Q: How does a nanobody grip a surface where greasy helical side chains lie beside acidic ones? That is the problem at this site on the hydrogenase maturation factor HypA from Actinomycetes.

The target sequence: MHELAIAESIVDAVCDKAVGRRVHRVTLRVGALTAVVPEAMRFCFDLAVEGTVADGAALEIVELPGAASCRSCGATVMLESPILLCSCGSADLAVTAGRELQIVSMEVG

The starting nanobody: QVQLVESGGGLVQAGDSLRLSCAASGLTISFYYMGWFRQAPGREREFVASIDTSGTPTYGTDSVKGRFAISRDNAKNTMYLQMNSLKPEDTAVYYCAATRKDSRGYPTSYWGQGTQVTVSS

A model of the two together, with the target as the first chain:
Amino acid sequence: MHELAIAESIVDAVCDKAVGRRVHRVTLRVGALTAVVPEAMRFCFDLAVEGTVADGAALEIVELPGAASCRSCGATVMLESPILLCSCGSADLAVTAGRELQIVSMEVG
Amino acid sequence: QVQLVESGGGLVQAGDSLRLSCAASGLTISFYYMGWFRQAPGREREFVASIDTSGTPTYGTDSVKGRFAISRDNAKNTMYLQMNSLKPEDTAVYYCAATRKDSRGYPTSYWGQGTQVTVSS
Repeated sequence: MHELAIAESIVDAVCDKAVGRRVHRVTLRVGALTAVVPEAMRFCFDLAVEGTVADGAALEIVELPGAASCRSCGATVMLESPILLCSCGSADLAVTAGRELQIVSMEVG
Repeated sequence: QVQLVESGGGLVQAGDSLRLSCAASGLTISFYYMGWFRQAPGREREFVASIDTSGTPTYGTDSVKGRFAISRDNAKNTMYLQMNSLKPEDTAVYYCAATRKDSRGYPTSYWGQGTQVTVSS
């Protein structure tokens, strides 16, 4: 699990965009299929921001569900478990949502 | 001067148990979120487990959850990681970390220097 490396990359991106301004809040969109653990992410974020313009920033995490399209029957499958199986019995799924890991917004000032 | 010192690592066989300790000096762990990370050769340092100030644990992966248990003993100013059913893939340097936010919202963080755990098959 790579939450520390992810947090460091997020902080780097946030600091680059802040252009020297203090960062007060960062909002992340995190998909259910990323295997990112929100509490671990918050801990790692606090470790990563120390000494940067994002020091002291609040981290808001918006969790998104997983979804896939069944290639056999065309149905949309909501992914709430690690088992990727359509109700039609197929395991041939194309993931359409749940792999997001992105900065949605940040507040500076 | 703040120090976090890991101990309890070593060479063990697959299936064995180890208990790691992280002894703190210069800070009072009861005010800190505490955590364990590990780094295998050629890999990035990864999150293993953390424990908040209330004693609530968080674990990184399903393969760690159920085998490892994080705990804290605030009276001894020490955090622990109990590692059971060890596997060769658990071989790594294990680091402890501590973080808290001050009254202004700024985090203060510390890292230990690491203890080697080697699990042979």

A: It has to cover the hydrophobic patch while leaving the charges access to water or polar partners. All structures and outcomes here are computed, not measured. Numbering runs sequentially along each chain, without an antibody scheme.

Q: What does Ser50→Gly do in the binder's CDR2?

A: It is predicted to bind worse. Ser50 rests against target Phe43, and glycine removes that side chain. The lost packing may be the cost, but the variant cannot be placed reliably. The starting design remains the incumbent, the best so far.

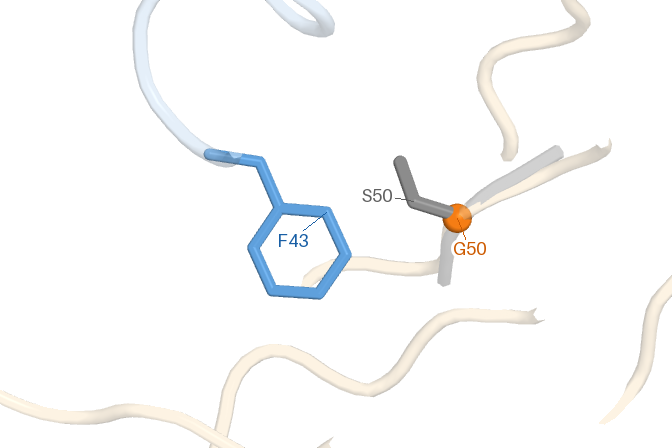
Ser50→Gly near target Phe43, with the old side chain gray, the new residue orange and the target blue. Throughout, dashed lines are the polar contacts of just the one model drawn; some don't hold up in repeat predictions, and the text doesn't count them.

Q: And Pro107→Ile, in CDR3?

A: By the model, binding is far less likely. Proline lies against target Asp46, Val49 and Asp55. Isoleucine, which branches close to the backbone, may distort the loop, though no dependable pose confirms this.

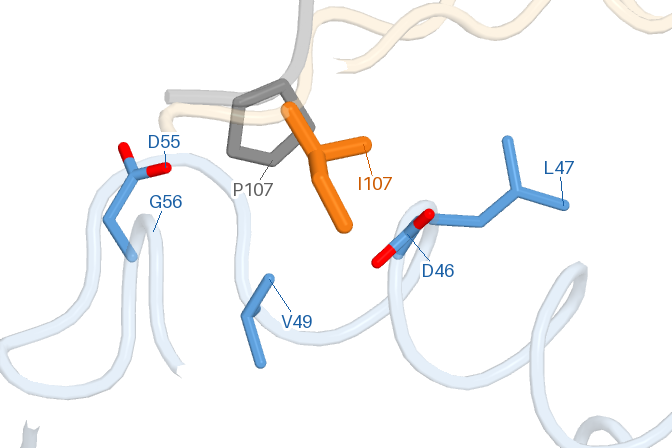
Pro107→Ile laid onto the earlier pose, with target Asp46, Leu47, Val49, Asp55 and Gly56.

Q: What about Ala97→Gly, at the base of CDR3?

A: Predicted binding is far worse. Alanine's methyl group touches target Leu47, and without it no clear binding mode emerges. Glycine may leave a gap or loosen the backbone.

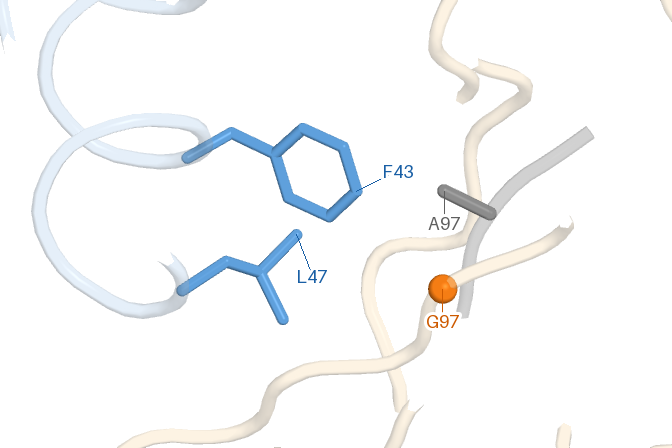
Ala97→Gly beside target Phe43 and Leu47.

Q: How does Ala97→Phe compare with the incumbent?

A: It is far less likely to bind, by the model. Its placement is uncertain, but a ring probably overfills the space by target Leu47. Taken with glycine, this suggests a close fit around alanine.

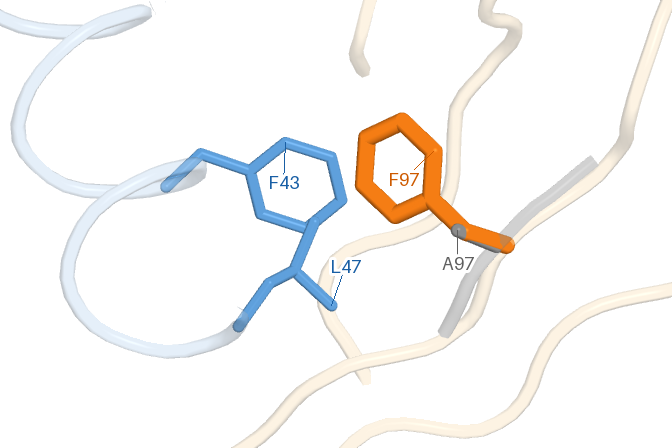
Ala97→Phe laid onto the earlier pose, with target Phe43 and Leu47.

Q: What happens with Gly35→Ser, in CDR1?

A: The variant is predicted to bind far worse. Gly35 only grazes target Phe43, yet serine yields no trustworthy complex. There may be no room for a side chain.

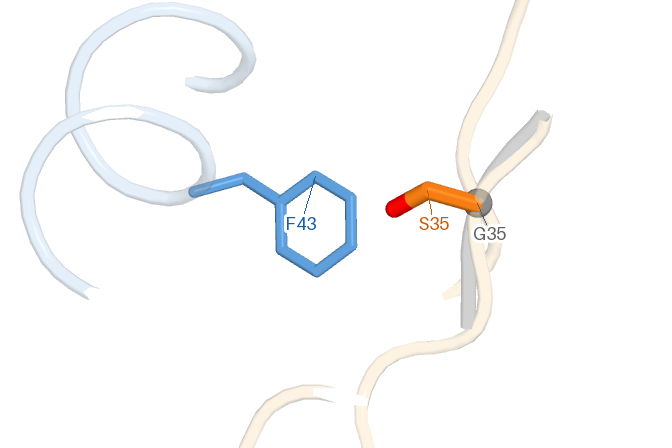
Gly35→Ser overlaid on the earlier pose, near target Phe43.

Q: And Lys101→Leu, in CDR3?

A: The model makes this far less likely to bind. Lysine forms a salt bridge with target Asp46, while the leucine variant has no settled pose. A positive, polar tip plausibly suits this acidic edge better than hydrocarbon does.

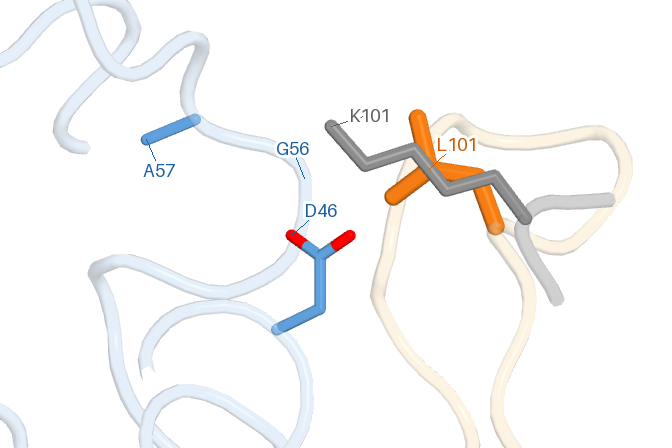
Lys101→Leu overlaid on the earlier pose, with target Asp46, Gly56 and Ala57.

Q: How does Gly35→Gln fare?

A: Binding is predicted to be far worse. A long polar side chain replaces glycine beside target Phe43, and the complex becomes uncertain. Crowding would explain both this and the serine result.

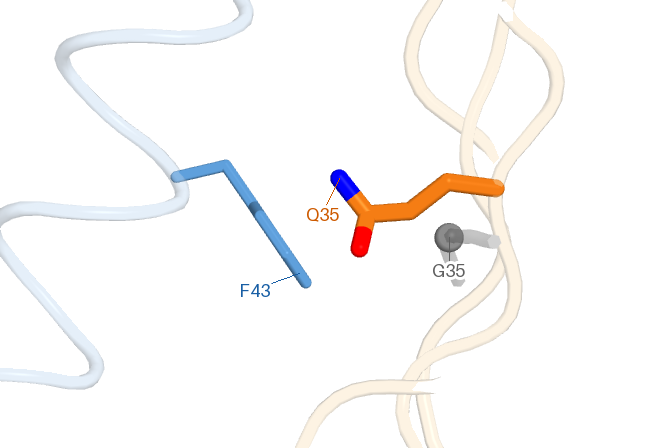
Gly35→Gln near target Phe43.

Q: What comes of Tyr106→Leu, in CDR3?

A: It is predicted to bind better and becomes the incumbent. Tyrosine spans target Arg22, Asp55 and Gly56, whereas leucine keeps only Asp55. Binder Pro107 also loses its packing against target Asp46 and Val49, but binder Ser109 gains a hydrogen bond to target Glu50. The smaller residue may let the loop settle more favorably.

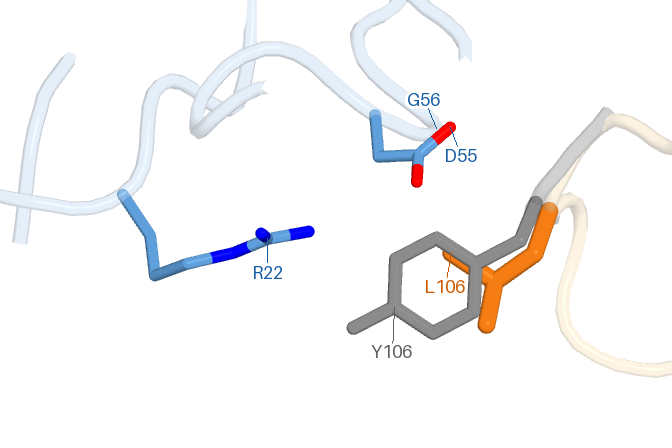
Tyr106→Leu with target Arg22, Asp55 and Gly56.

Q: On that background, what does Tyr33→Glu do in CDR1?

A: Binding becomes more likely, by the model, so this substitution is carried forward too. Glutamate keeps the contact with target Phe43 but brings a negative charge near target Asp46, which should be unfavorable. Elsewhere, binder Thr99 meets target Leu47, and binder Lys101 hydrogen-bonds to the backbone of target Ala57. Binder Ser109 trades a hydrogen bond to target Glu50 for packing. Any benefit may come from these shifts, since glutamate's own contacts do not explain it.

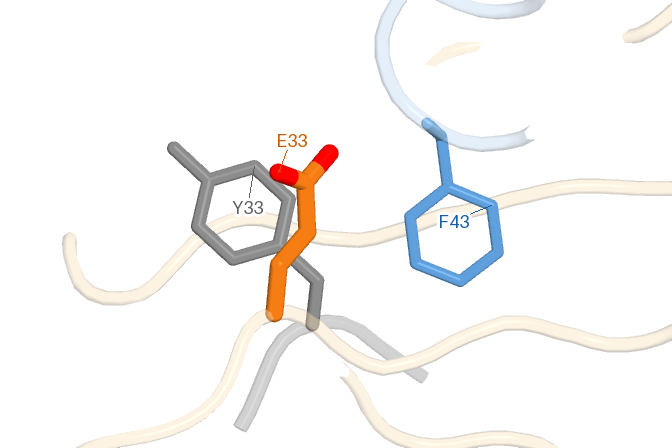
Tyr33→Glu beside target Phe43.

Q: What about Tyr59→Leu, in CDR2?

A: This one is predicted to bind worse. Either residue merely brushes target Val37, so the cause is unclear. Binder Lys101 loses its bond to target Ala57, while binder Leu106 gains packing against target Asp55 and binder Ser109 swaps packing for a hydrogen bond to target Glu50.

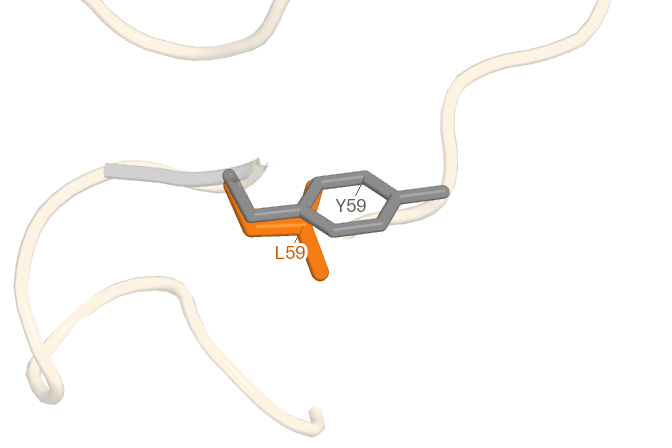
Tyr59→Leu, with no target residue close enough to draw.

Q: And Met34→Val, in CDR1?

A: It is about as likely to bind, by the model, and the incumbent stays. Both residues have only marginal contact with target Phe43. Binder Glu33 is no longer close to target Asp46, but binder Glu46 loses a hydrogen bond to the backbone of target Met1. Those changes may cancel.

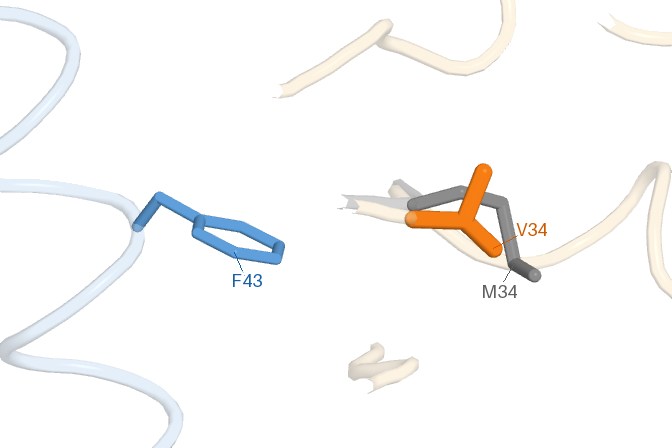
Met34→Val near target Phe43.

Q: How does a round with Ser109→Pro in CDR3 go?

A: Predicted binding is far worse. Serine hydrogen-bonds to the backbone of target Asp46 and, through its own backbone, to target Glu50. Proline keeps the packing against target Leu47 and Glu50 but has neither a hydroxyl nor a backbone NH, which probably explains the loss. Binder Lys101 also loses its bond to target Ala57.

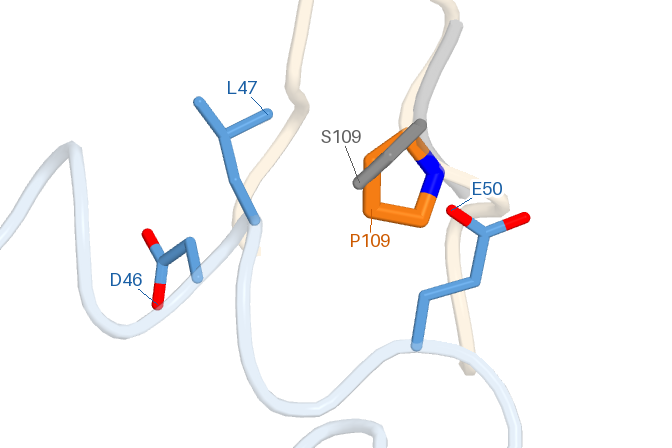
Ser109→Pro with target Asp46, Leu47 and Glu50.

Q: What does Pro107→Ser do?

A: The design is predicted to bind better and takes over as incumbent. By this stage proline only skims target Glu50. Serine sits against that residue, hydrogen-bonds to the backbone of target Asp46 and uses its own backbone to bond to target Asp55. Binder Leu106 gains packing against Asp55, and binder Ser109 exchanges packing for a hydrogen bond to Glu50. This network plausibly outweighs the lost bond from binder Lys101 to target Ala57.

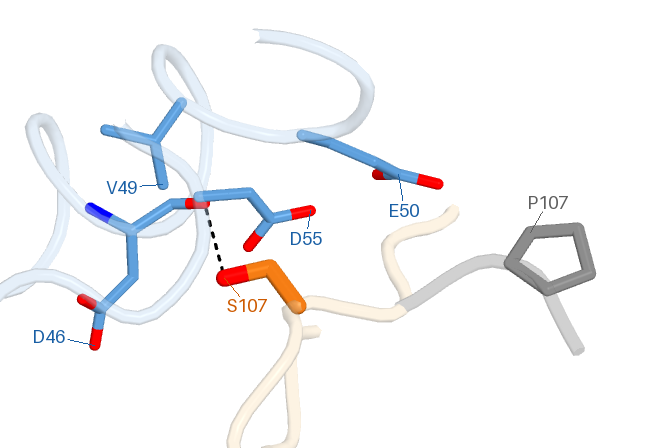
Pro107→Ser, with the old binder laid onto the new pose beside target Asp46, Val49, Glu50 and Asp55.

Q: And Ser107→Leu from there?

A: Predicted binding is about the same, so serine stays. Leucine keeps the backbone bond to target Asp55 and lies against target Asp46, Val49 and Glu50, perhaps making up for serine's lost bond to Asp46. The salt bridge from binder Lys101 to Asp46 also goes, so it appears dispensable here. Bulk alone seems unlikely to explain the isoleucine result, although that arose on a different background.

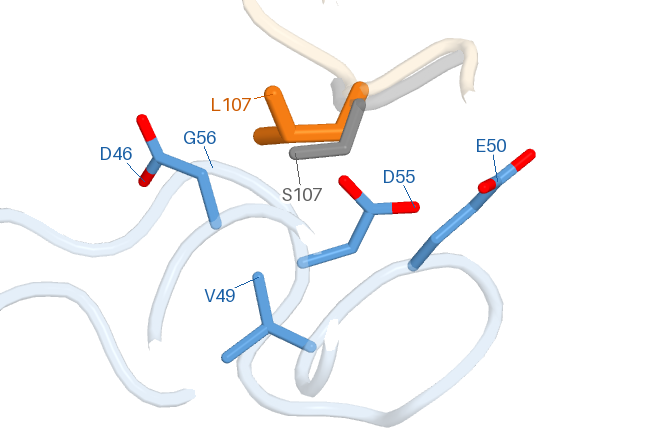
Ser107→Leu with target Asp46, Val49, Glu50, Asp55 and Gly56.

Q: What about Ala98→Val, in CDR3?

A: The model finds it about equally likely to bind, and alanine is kept. Both residues scarcely reach target Leu47, and no other contacts change.

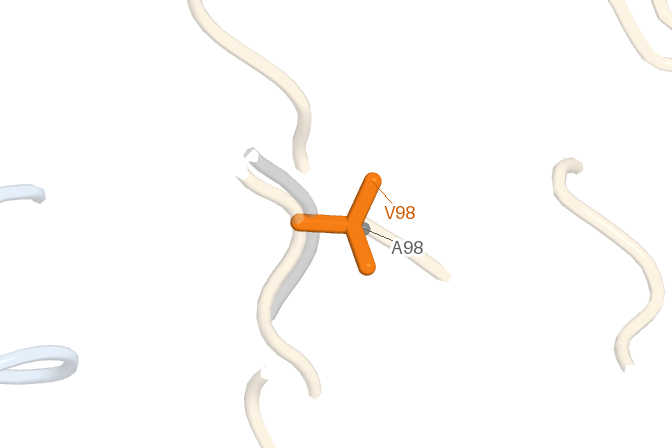
Ala98→Val, with no target residue near enough to show.

Q: How does Gly35→Thr fare?

A: It is far less likely to bind, by the model. Glycine's faint contact with target Phe43 gives way to an unreliable pose, as with serine and glutamine. All three fit a shortage of space, though their polarity may also matter.

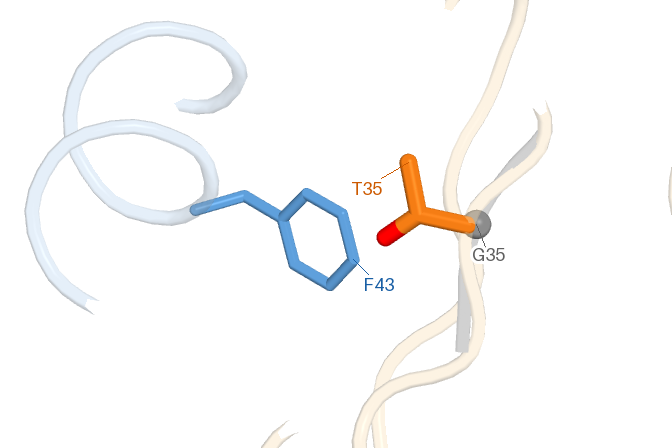
Gly35→Thr laid onto the earlier pose, near target Phe43.

Q: Which design comes out best overall?

A: The one carrying Tyr33→Glu + Tyr106→Leu + Pro107→Ser. It is predicted to bind far better than the start, with a confidently modelled interface.

Its sequence: QVQLVESGGGLVQAGDSLRLSCAASGLTISFYEMGWFRQAPGREREFVASIDTSGTPTYGTDSVKGRFAISRDNAKNTMYLQMNSLKPEDTAVYYCAATRKDSRGLSTSYWGQGTQVTVSS

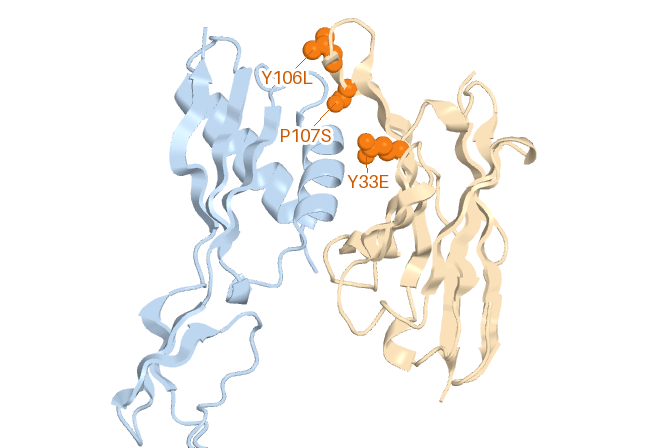
The final complex, with the target pale blue, the binder pale orange and the substituted side chains as orange spheres.

Q: So what does this target want from a binder?

A: The predictions favor an aromatic framework face, with binder Phe37, Phe47 and Trp111 together covering target Leu4, Phe43, Cys44 and Leu47. That rests on contacts alone, since none of the three is varied. Nearby, they favor small, closely fitted binder residues: Gly35, Ser50 and Ala97.

Along the acidic edge of target Asp46, Glu50 and Asp55, they favor a CDR3 with Lys101, Leu106, a hydrogen-bonding Ser109, and serine or leucine at 107, whose backbone bonds to Asp55. At binder position 33, glutamate is preferred to tyrosine despite the neighboring acid.

In the binder, the predictions argue against adding a side chain at 35, removing one at 50 or resizing 97, and against leucine at 59 or 101, isoleucine at 107 and proline at 109.